Client: The target is a STAS domain-containing protein from an unclassified Streptomyces, possibly just one domain of it: MVSDGDHVVLRLAGEITSRNAKKVGERLREALDARPGVLEVDLGRVTYLSNDGGAAFFRALRAPRPHGALVTVTHASARARTTLTQLGLARLIDIRTDSDRDEL

The starting nanobody, numbered sequentially along its chain, is: QVQLQESGGGLVQAGGSLRLSCAASGSISSFFYVGWYRQAPGKQRELVAHSYRNGGEGYADSVKGRFTISRDNAKNTVYLQMNSLKPEDTAVYYCNAAKRRRDRPPKRYWGQGTQVTVSS

The two are predicted to dock like this:
């Protein structure tokens, strides 16, 4: 049974581009296979996210998710958020902004 | 304490329609995420449809074009309109919602489920 308290954080760093998109996708799938209630993808140390890097998120998130893990992206730069949104990922994940931190 | 309560399930013939409702005890505008999940006998629970408050909607491939998720903030209710129902849609349907918490993971809330049975 999925626990509301299951929270996994995946921290990514550096540049995310076509050079490492496969590895990023594999890390995302491995984290989802642990069946978290929430998977947080922390982009706070990511300095650049290309369109190809963003596509890695999309490929990993198209895989079946048996219990429907909620994926949230945190600490993304404004440019990274724009890239993810333009790729259509707002339909698949929660993309947080700084204003969302104090929402509650 | 947030409580979610589903209703609108039942027995329907293939090709028919049902609308599921999920009533929340608090304001649904406080949830950044609402979703519908289903579980058929012997299978794992799967995502059917979801909606992010500041984002788009998403649907499982098996229900695209047939099911629609919606919200009515005035009634504190989330809906799942299910059209062109098939026997394969037979399952218990669960409502889910999530709230952000400061410096902690989002908290997810689940309803008790409502049975949908589609006869051929």
């Amino acid at each position: 049974m999925v626990s509301d308290g299951d929270h996994v954080v995946l921290r990514l760093a550096g540049e995310i581009t076509s050079r490492n998109a496969k590895k990023v996708g594999e890390r995302l799938r491995e984290a989802l296979d642990a069946r978290p209630g929430v998977l947080e993808v922390d982009l706070g140390r990511v300095t650049y996210l290309s369109n190809d890097g963003g596509a890695a998120f999309f490929r990993a998130l198209r895989a079946p998710r048996p219990h429907g893990a909620l994926v949230t992206v945190t600490h993304a730069s404004a440019r990274a958020r724009t890239t993810l949104t333009q790729l259509g990922l707002a339909r698949l994940i929660d993309i947080r902004t700084d204003s969302d931190r104090d929402e509650l | 304490q947030v409580q979610l309560q589903e209703s609108g399930g039942g027995l329907v013939q293939a090709g028919g329609s049902l609308r599921l409702s999920c009533a929340a005890s608090g304001s649904i505008s406080s949830f950044f995420y609402v979703g519908w999940y289903r579980q058929a006998p012997g299978k794992q629970r799967e995502l059917v449809a979801h909606s992010y408050r500041n984002g788009g909607e998403g649907y499982a491939d098996s229900v695209k074009g047939r099911f629609t998720i919606s919200r009515d903030n005035a009634k504190n209710t989330v809906y799942l309109q299910m059209n062109s129902l098939k026997p394969e849609d037979t399952a218990v349907y669960y409502c889910n919602a999530a709230k952000r918490r400061r410096d902690r993971p989002p908290k997810r809330y689940w309803g008790q489920g409502t049975q949908v049975t589609v006869s051929s």

Consultant: All structures here, and all verdicts on whether binding rises, falls or holds, come from computation rather than measurement.

Client: What happens in the first trial, with arginine in place of Gly56 in CDR2?

Consultant: The modelled interface deteriorates. Gly56 only grazes the target's Arg91, and the variant has no reliable placement on the target. A long, positive side chain may be hard to fit beside another arginine. The starting design remains the parent sequence.

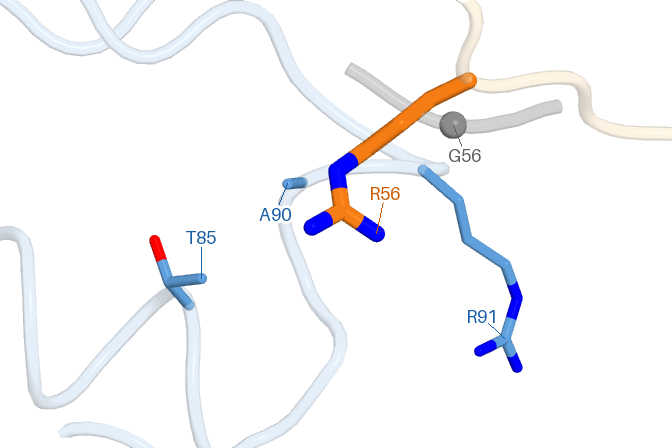
Arginine in place of Gly56 near target Ala90 and Arg91, with the old residue gray, the new one orange and the target blue. These views use one predicted model apiece and draw its polar contacts as dashes; the text counts only contacts that most of the models share.

Client: What about arginine in place of Phe32 in CDR1, with leucine in place of Pro105 in CDR3?

Consultant: Together they make the modelled interface deteriorate. Phe32 rests against the target's Leu70 and Asp94, and Pro105 against its His7. The variant cannot be positioned with confidence, and neither replacement can be blamed separately.

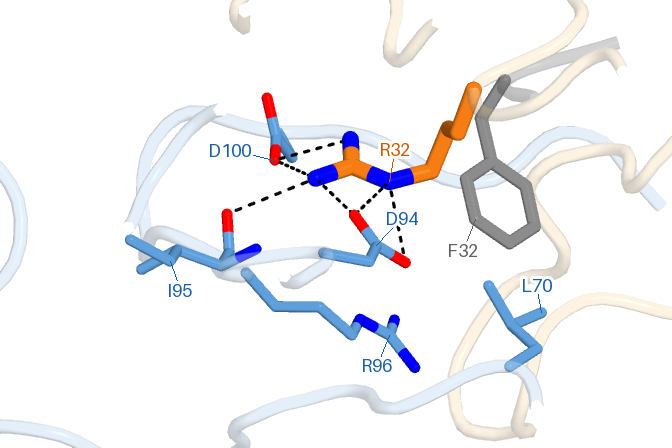
Arginine in place of Phe32, with target Leu70, Asp94 and Arg96.

Client: And isoleucine in place of Phe32, alone?

Consultant: The modelled interface improves, and this becomes the parent sequence. Ile32 itself touches less, merely brushing the target's Asp94. However, binder Tyr52 gains packing on target Leu70 and a hydrogen bond to the Val71 backbone, while binder Arg108 settles against target Gly37. Removing the ring may let these other residues sit closer.

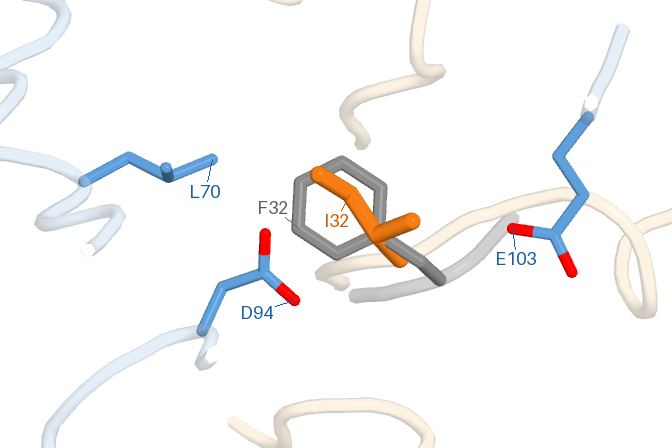
Isoleucine in place of Phe32, with target Leu70, Asp94 and Glu103.

Client: How does tyrosine in place of Arg53 in CDR2 fare?

Consultant: It makes the modelled interface deteriorate. Neither side chain holds a lasting target contact here. Binder Arg100 and Arg102 gain packing on target Leu104, but Tyr52 loses its hydrogen bond to the target's Val71, so the cost may be indirect.

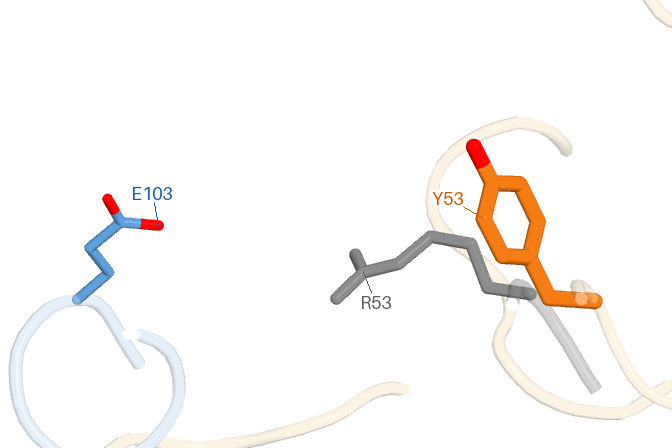
Tyrosine in place of Arg53, with target Glu103.

Client: Suppose we have leucine in place of Glu57 in CDR2 and tyrosine in place of Arg100 in CDR3?

Consultant: The modelled interface improves greatly, and both replacements join Ile32 in the parent sequence. Position 57 skims the target's Arg91 either way. Arg100 forms salt bridges with target Asp94 and Asp100, but lies near the like-charged Arg96. Tyr100 packs against those residues and Thr72, and hydrogen-bonds to Asp94. Binder Arg53 now supplies the salt bridges, and Ile32 packs on Asp94. Relief of charge repulsion is plausible, though this trial cannot divide the credit.

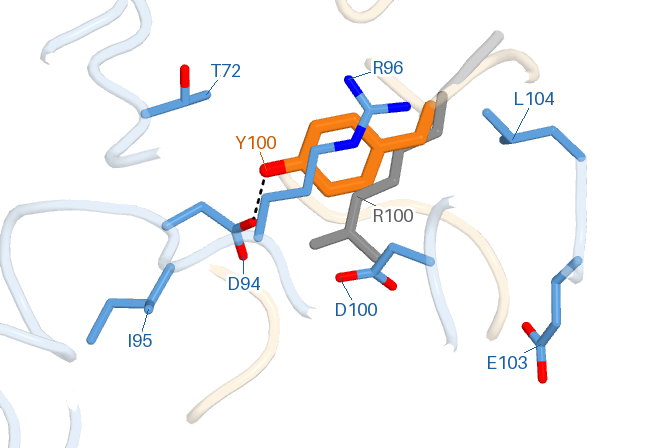
Tyrosine in place of Arg100, with target Thr72, Asp94, Arg96 and Asp100.

Client: What follows from glutamate in place of Gly56 and tyrosine in place of Leu57?

Consultant: A sharp deterioration of the modelled interface. Both original residues just reach the target's Arg91. Glu56 makes a salt bridge with target Arg65, while Tyr57 finds no stable partner. Meanwhile, binder Leu47 loses its packing on target Gly68, and Tyr52 its contacts with target Val71 and Leu92. The new charge pair apparently cannot offset those losses.

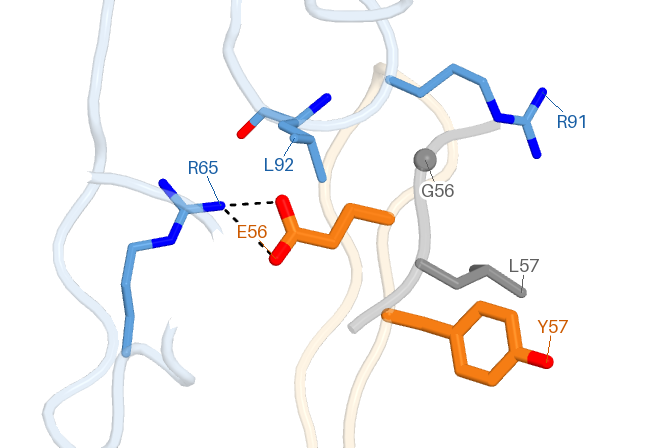
Glutamate in place of Gly56 and tyrosine in place of Leu57, with target Arg65, Arg91 and Leu92.

Client: Consider valine in place of Ile32 and isoleucine in place of Tyr52.

Consultant: The modelled interface deteriorates badly. Tyr52 lies against the target's Leu70, Leu92, Ile93 and Asp94 and hydrogen-bonds to its Val71 backbone. Ile52, lacking both ring and hydroxyl, keeps only Leu92. Val32 loosens the contact with Asp94. Binder Tyr100 gains a hydrogen bond to target Thr72, but Arg108 loses one to target Gly68. Losing the tyrosine looks costly, although it is not isolated.

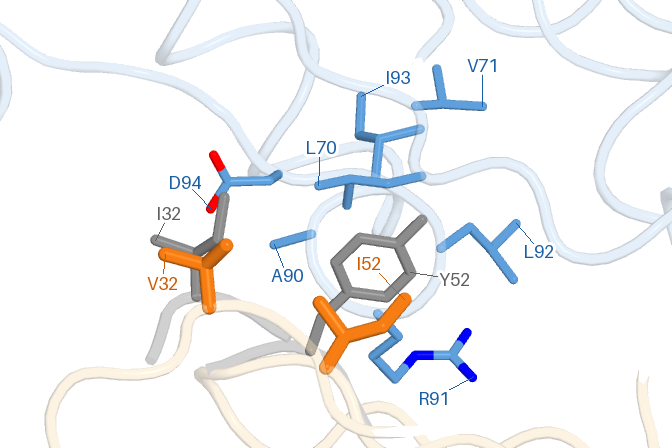
Isoleucine in place of Tyr52 and valine in place of Ile32, with target Leu70, Val71, Leu92 and Asp94.

Client: In CDR3, what of arginine in place of Pro106 and tryptophan in place of Arg108?

Consultant: Here the modelled interface deteriorates severely. Both original residues pack on the target's Val38 and Leu70, and Arg108 hydrogen-bonds to the backbone of its Gly37 and Gly68. No dependable arrangement emerges for the variant, perhaps because the added bulk crowds this hydrophobic patch.

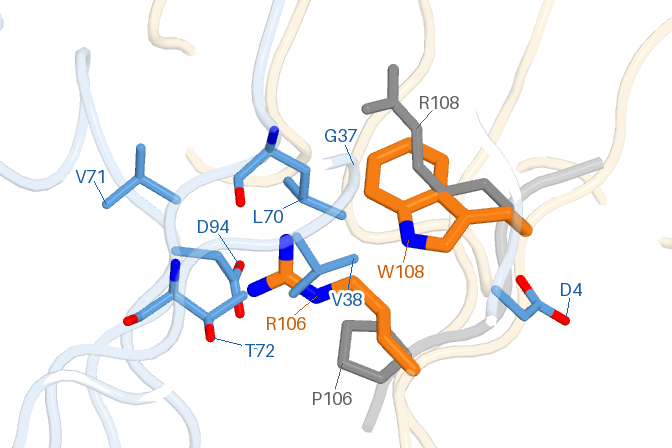
Arginine in place of Pro106 and tryptophan in place of Arg108, overlaid on the parent's pose, with target Gly37, Val38 and Leu70.

Client: And phenylalanine in place of Tyr100, with serine in place of Pro106?

Consultant: The deterioration of the modelled interface is large, and the nanobody's position becomes uncertain. Phenylalanine lacks the hydroxyl suited to bonding with the target's Asp94, while serine offers less rigidity and less nonpolar surface for its Val38 and Leu70. Either could matter.

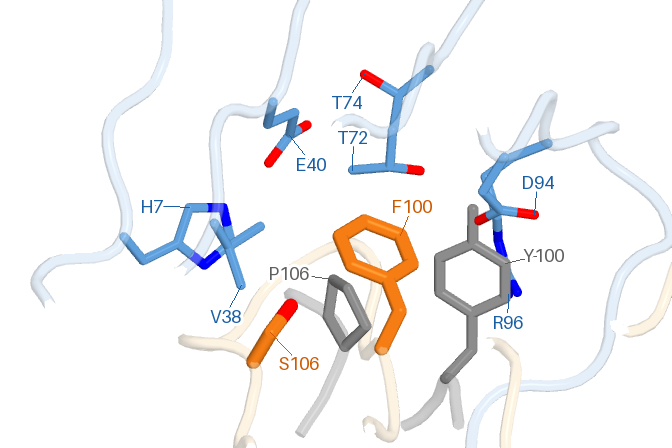
Phenylalanine in place of Tyr100 and serine in place of Pro106, with target Val38, Thr72, Asp94 and Arg96.

Client: What does isoleucine in place of Arg53 do?

Consultant: The modelled interface deteriorates markedly, with no trustworthy placement. In this parent sequence, Arg53 pairs with the target's Asp94 and Asp100. A short, uncharged side chain cannot do that, which probably explains the loss.

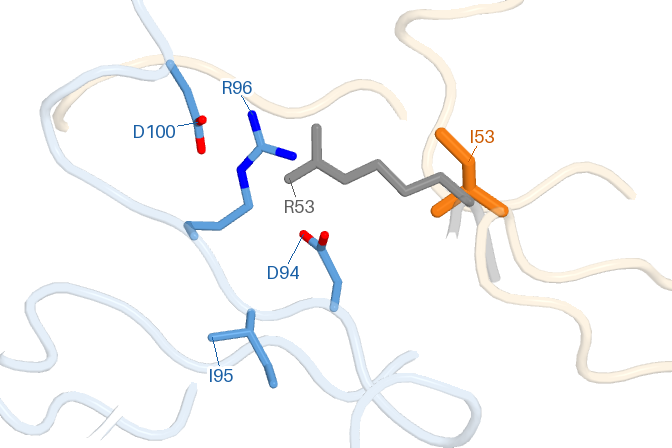
Isoleucine in place of Arg53, with target Asp94 and Asp100.

Client: How about methionine in place of Arg102 in CDR3?

Consultant: The modelled interface deteriorates steeply, leaving no well-defined complex. Arg102 hardly reaches the target's Arg101, so its contacts do not explain this result.

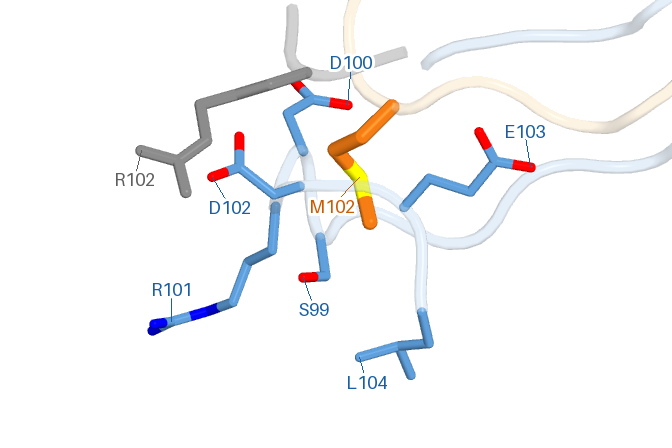
Methionine in place of Arg102, with target Asp100, Arg101 and Asp102.

Client: And leucine in place of Arg108?

Consultant: The modelled interface holds about steady, and the parent sequence stays. Leucine gives up arginine's backbone hydrogen bonds and its Leu70 contact, but packs on the target's Gly37 and Val38. Binder Ile32, Tyr33 and Tyr100 gain contacts with target Leu70, Ala69 and Thr72 respectively, while binder Tyr37 loses its hydrogen bond to Gly68. The gains and losses seem to balance.

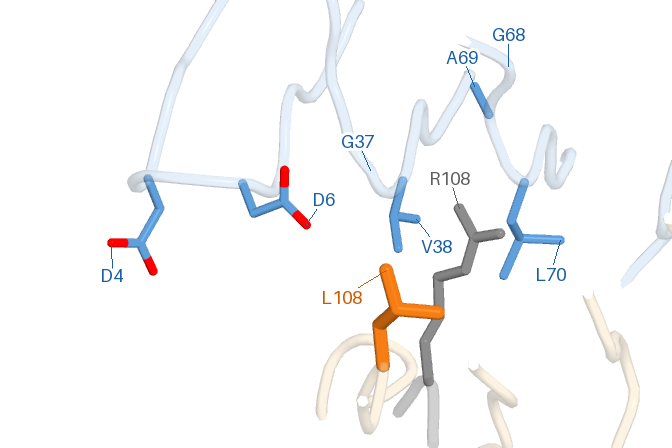
Leucine in place of Arg108, with target Gly37, Val38, Gly68 and Leu70.

Client: What comes of valine in place of Gly56?

Consultant: The modelled interface deteriorates heavily. Valine packs on the target's Arg91, which glycine only grazes, and binder Asn54 gains contact with target Ala90. Yet framework Tyr37 loses its packing on target Gly68. Since every variant with a side chain at 56 has fared worse, glycine's small size or backbone freedom may be what suits this loop.

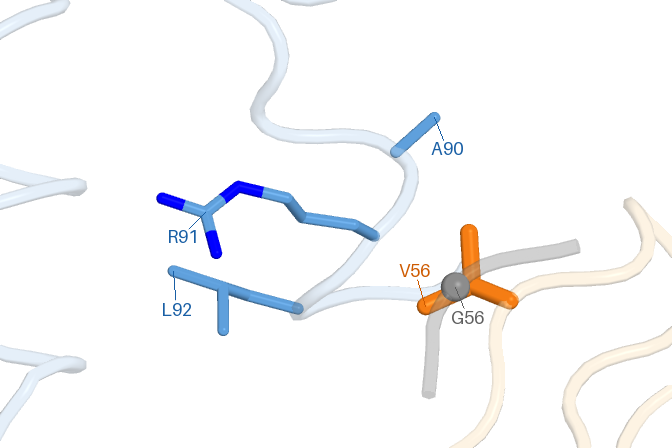
Valine in place of Gly56, with target Ala90, Arg91 and Leu92.

Client: What about valine in place of Ile32, with leucine in place of Asp103 in CDR3?

Consultant: With that pair, the modelled interface deteriorates. Asp103 lightly touches the target's Arg96 and Arg101, whereas Leu103 packs on Arg101, and binder Asn54 gains hydrogen bonds to the backbone of target Ala90 and Ile93. Val32 again loosens the packing on target Asp94, a possible cause that cannot be separated from the other replacement.

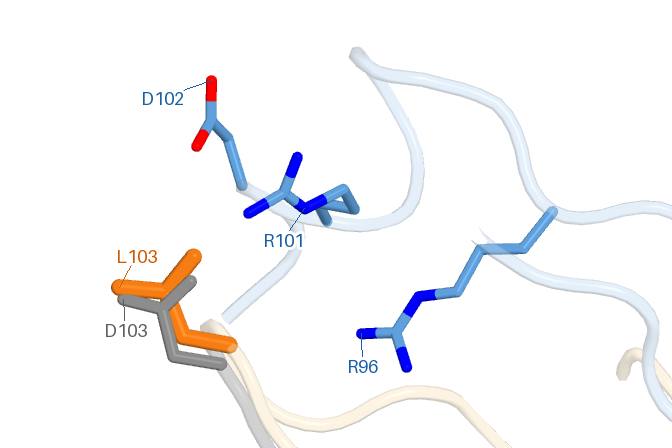
Leucine in place of Asp103, with target Arg96 and Arg101.

Client: And alanine in place of Asp103, alone?

Consultant: The modelled interface is essentially unchanged, so the parent sequence is kept. Alanine still brushes the target's Arg96, suggesting that the aspartate's charge contributes little despite the nearby arginines.

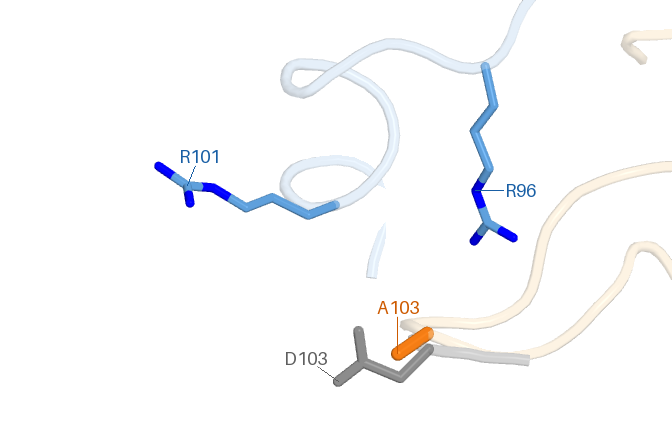
Alanine in place of Asp103, with target Arg96 and Arg101.

Client: How does glutamine in place of Arg108 turn out?

Consultant: The modelled interface deteriorates substantially. Glutamine keeps the hydrogen bonds to the target's Gly37 and Gly68 but loses the packing on its Val38 and Leu70. Binder Leu47 also loses its hold on target Pro66 and Gly68, and Tyr52 its bond to Val71. Given that leucine is tolerated, nonpolar contact with Val38 appears more valuable here than hydrogen bonding.

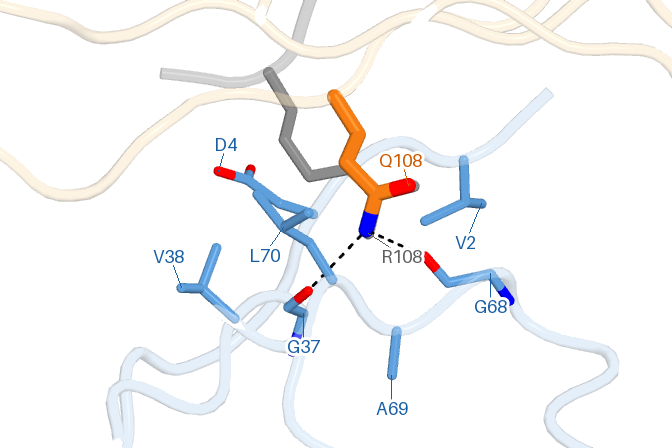
Glutamine in place of Arg108, with target Gly37, Val38, Gly68 and Leu70.

Client: What happens with isoleucine in place of Tyr100?

Consultant: A major deterioration of the modelled interface follows, with no credible placement. Isoleucine probably cannot span the target's Thr72, Asp94, Arg96 and Asp100, and its side chain cannot hydrogen-bond to Asp94. Hydrophobicity alone seems insufficient.

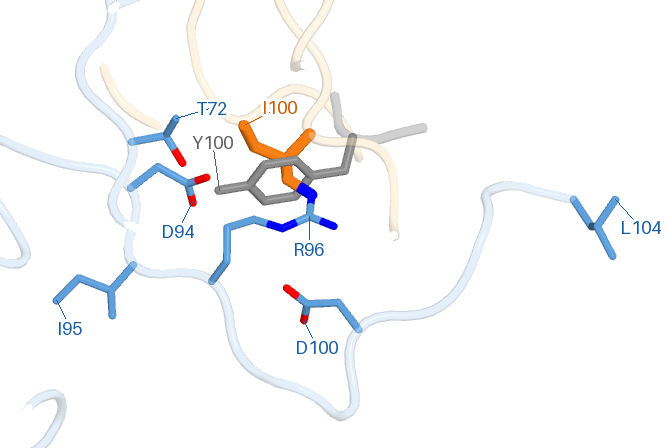
Isoleucine in place of Tyr100, with target Thr72, Asp94, Arg96 and Asp100.

Client: And valine in place of Tyr33 in CDR1, with glutamine in place of Tyr100?

Consultant: The modelled interface deteriorates drastically, and the complex is left unresolved. Tyr33 lies on the target's Leu70, which valine may be too short to reach. Glutamine can hydrogen-bond but lacks the broad ring of Tyr100. Their separate effects are unknown.

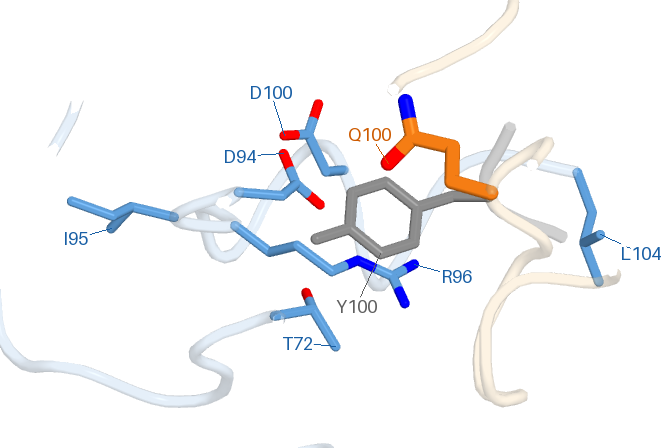
Glutamine in place of Tyr100, with target Thr72, Asp94, Arg96 and Asp100.

Client: Which design comes out best overall?

Consultant: The one carrying Ile32, Leu57 and Tyr100. Its modelled interface improves greatly on the start, though the prediction is only moderately confident. Its sequence is: QVQLQESGGGLVQAGGSLRLSCAASGSISSFIYVGWYRQAPGKQRELVAHSYRNGGLGYADSVKGRFTISRDNAKNTVYLQMNSLKPEDTAVYYCNAAKYRRDRPPKRYWGQGTQVTVSS

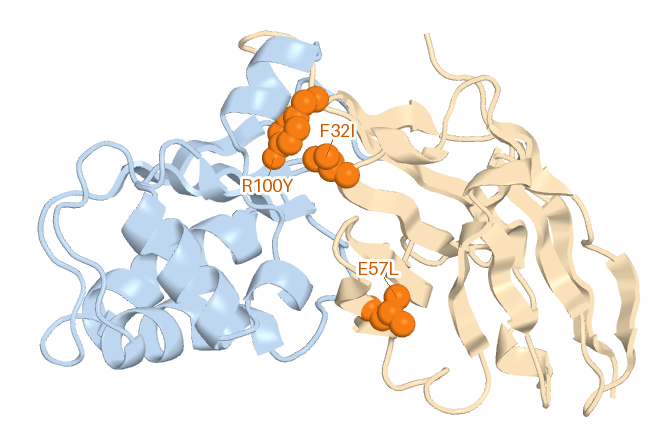
The whole final complex, with the target pale blue, the binder pale orange and side chains that differ from the start as orange spheres.

Client: So what does this target want from a binder?

Consultant: Around the target's Asp94, Arg96 and Asp100, the predictions favor tyrosine at binder position 100, combining broad packing with a hydrogen bond, and arginine at 53 to pair with the aspartates. Isoleucine is preferred to phenylalanine at 32.

On the target's Val38 and Leu70, they favor nonpolar contact, supplied by binder Tyr33, Tyr52, Pro106 and either arginine or leucine at 108. Tyr52 also reaches the target's Val71 backbone and Leu92, while framework Tyr37 and Leu47 hold the loop around target Gly68. Of these binder positions, only 108 is tested alone.

The predictions argue against side chains at binder position 56, glutamine at 108, isoleucine at 53 or 100, and methionine at 102, whereas position 103 tolerates alanine. Above all, they favor preserving the existing contacts together, since a new salt bridge or packing contact does not make up for their loss in these variants.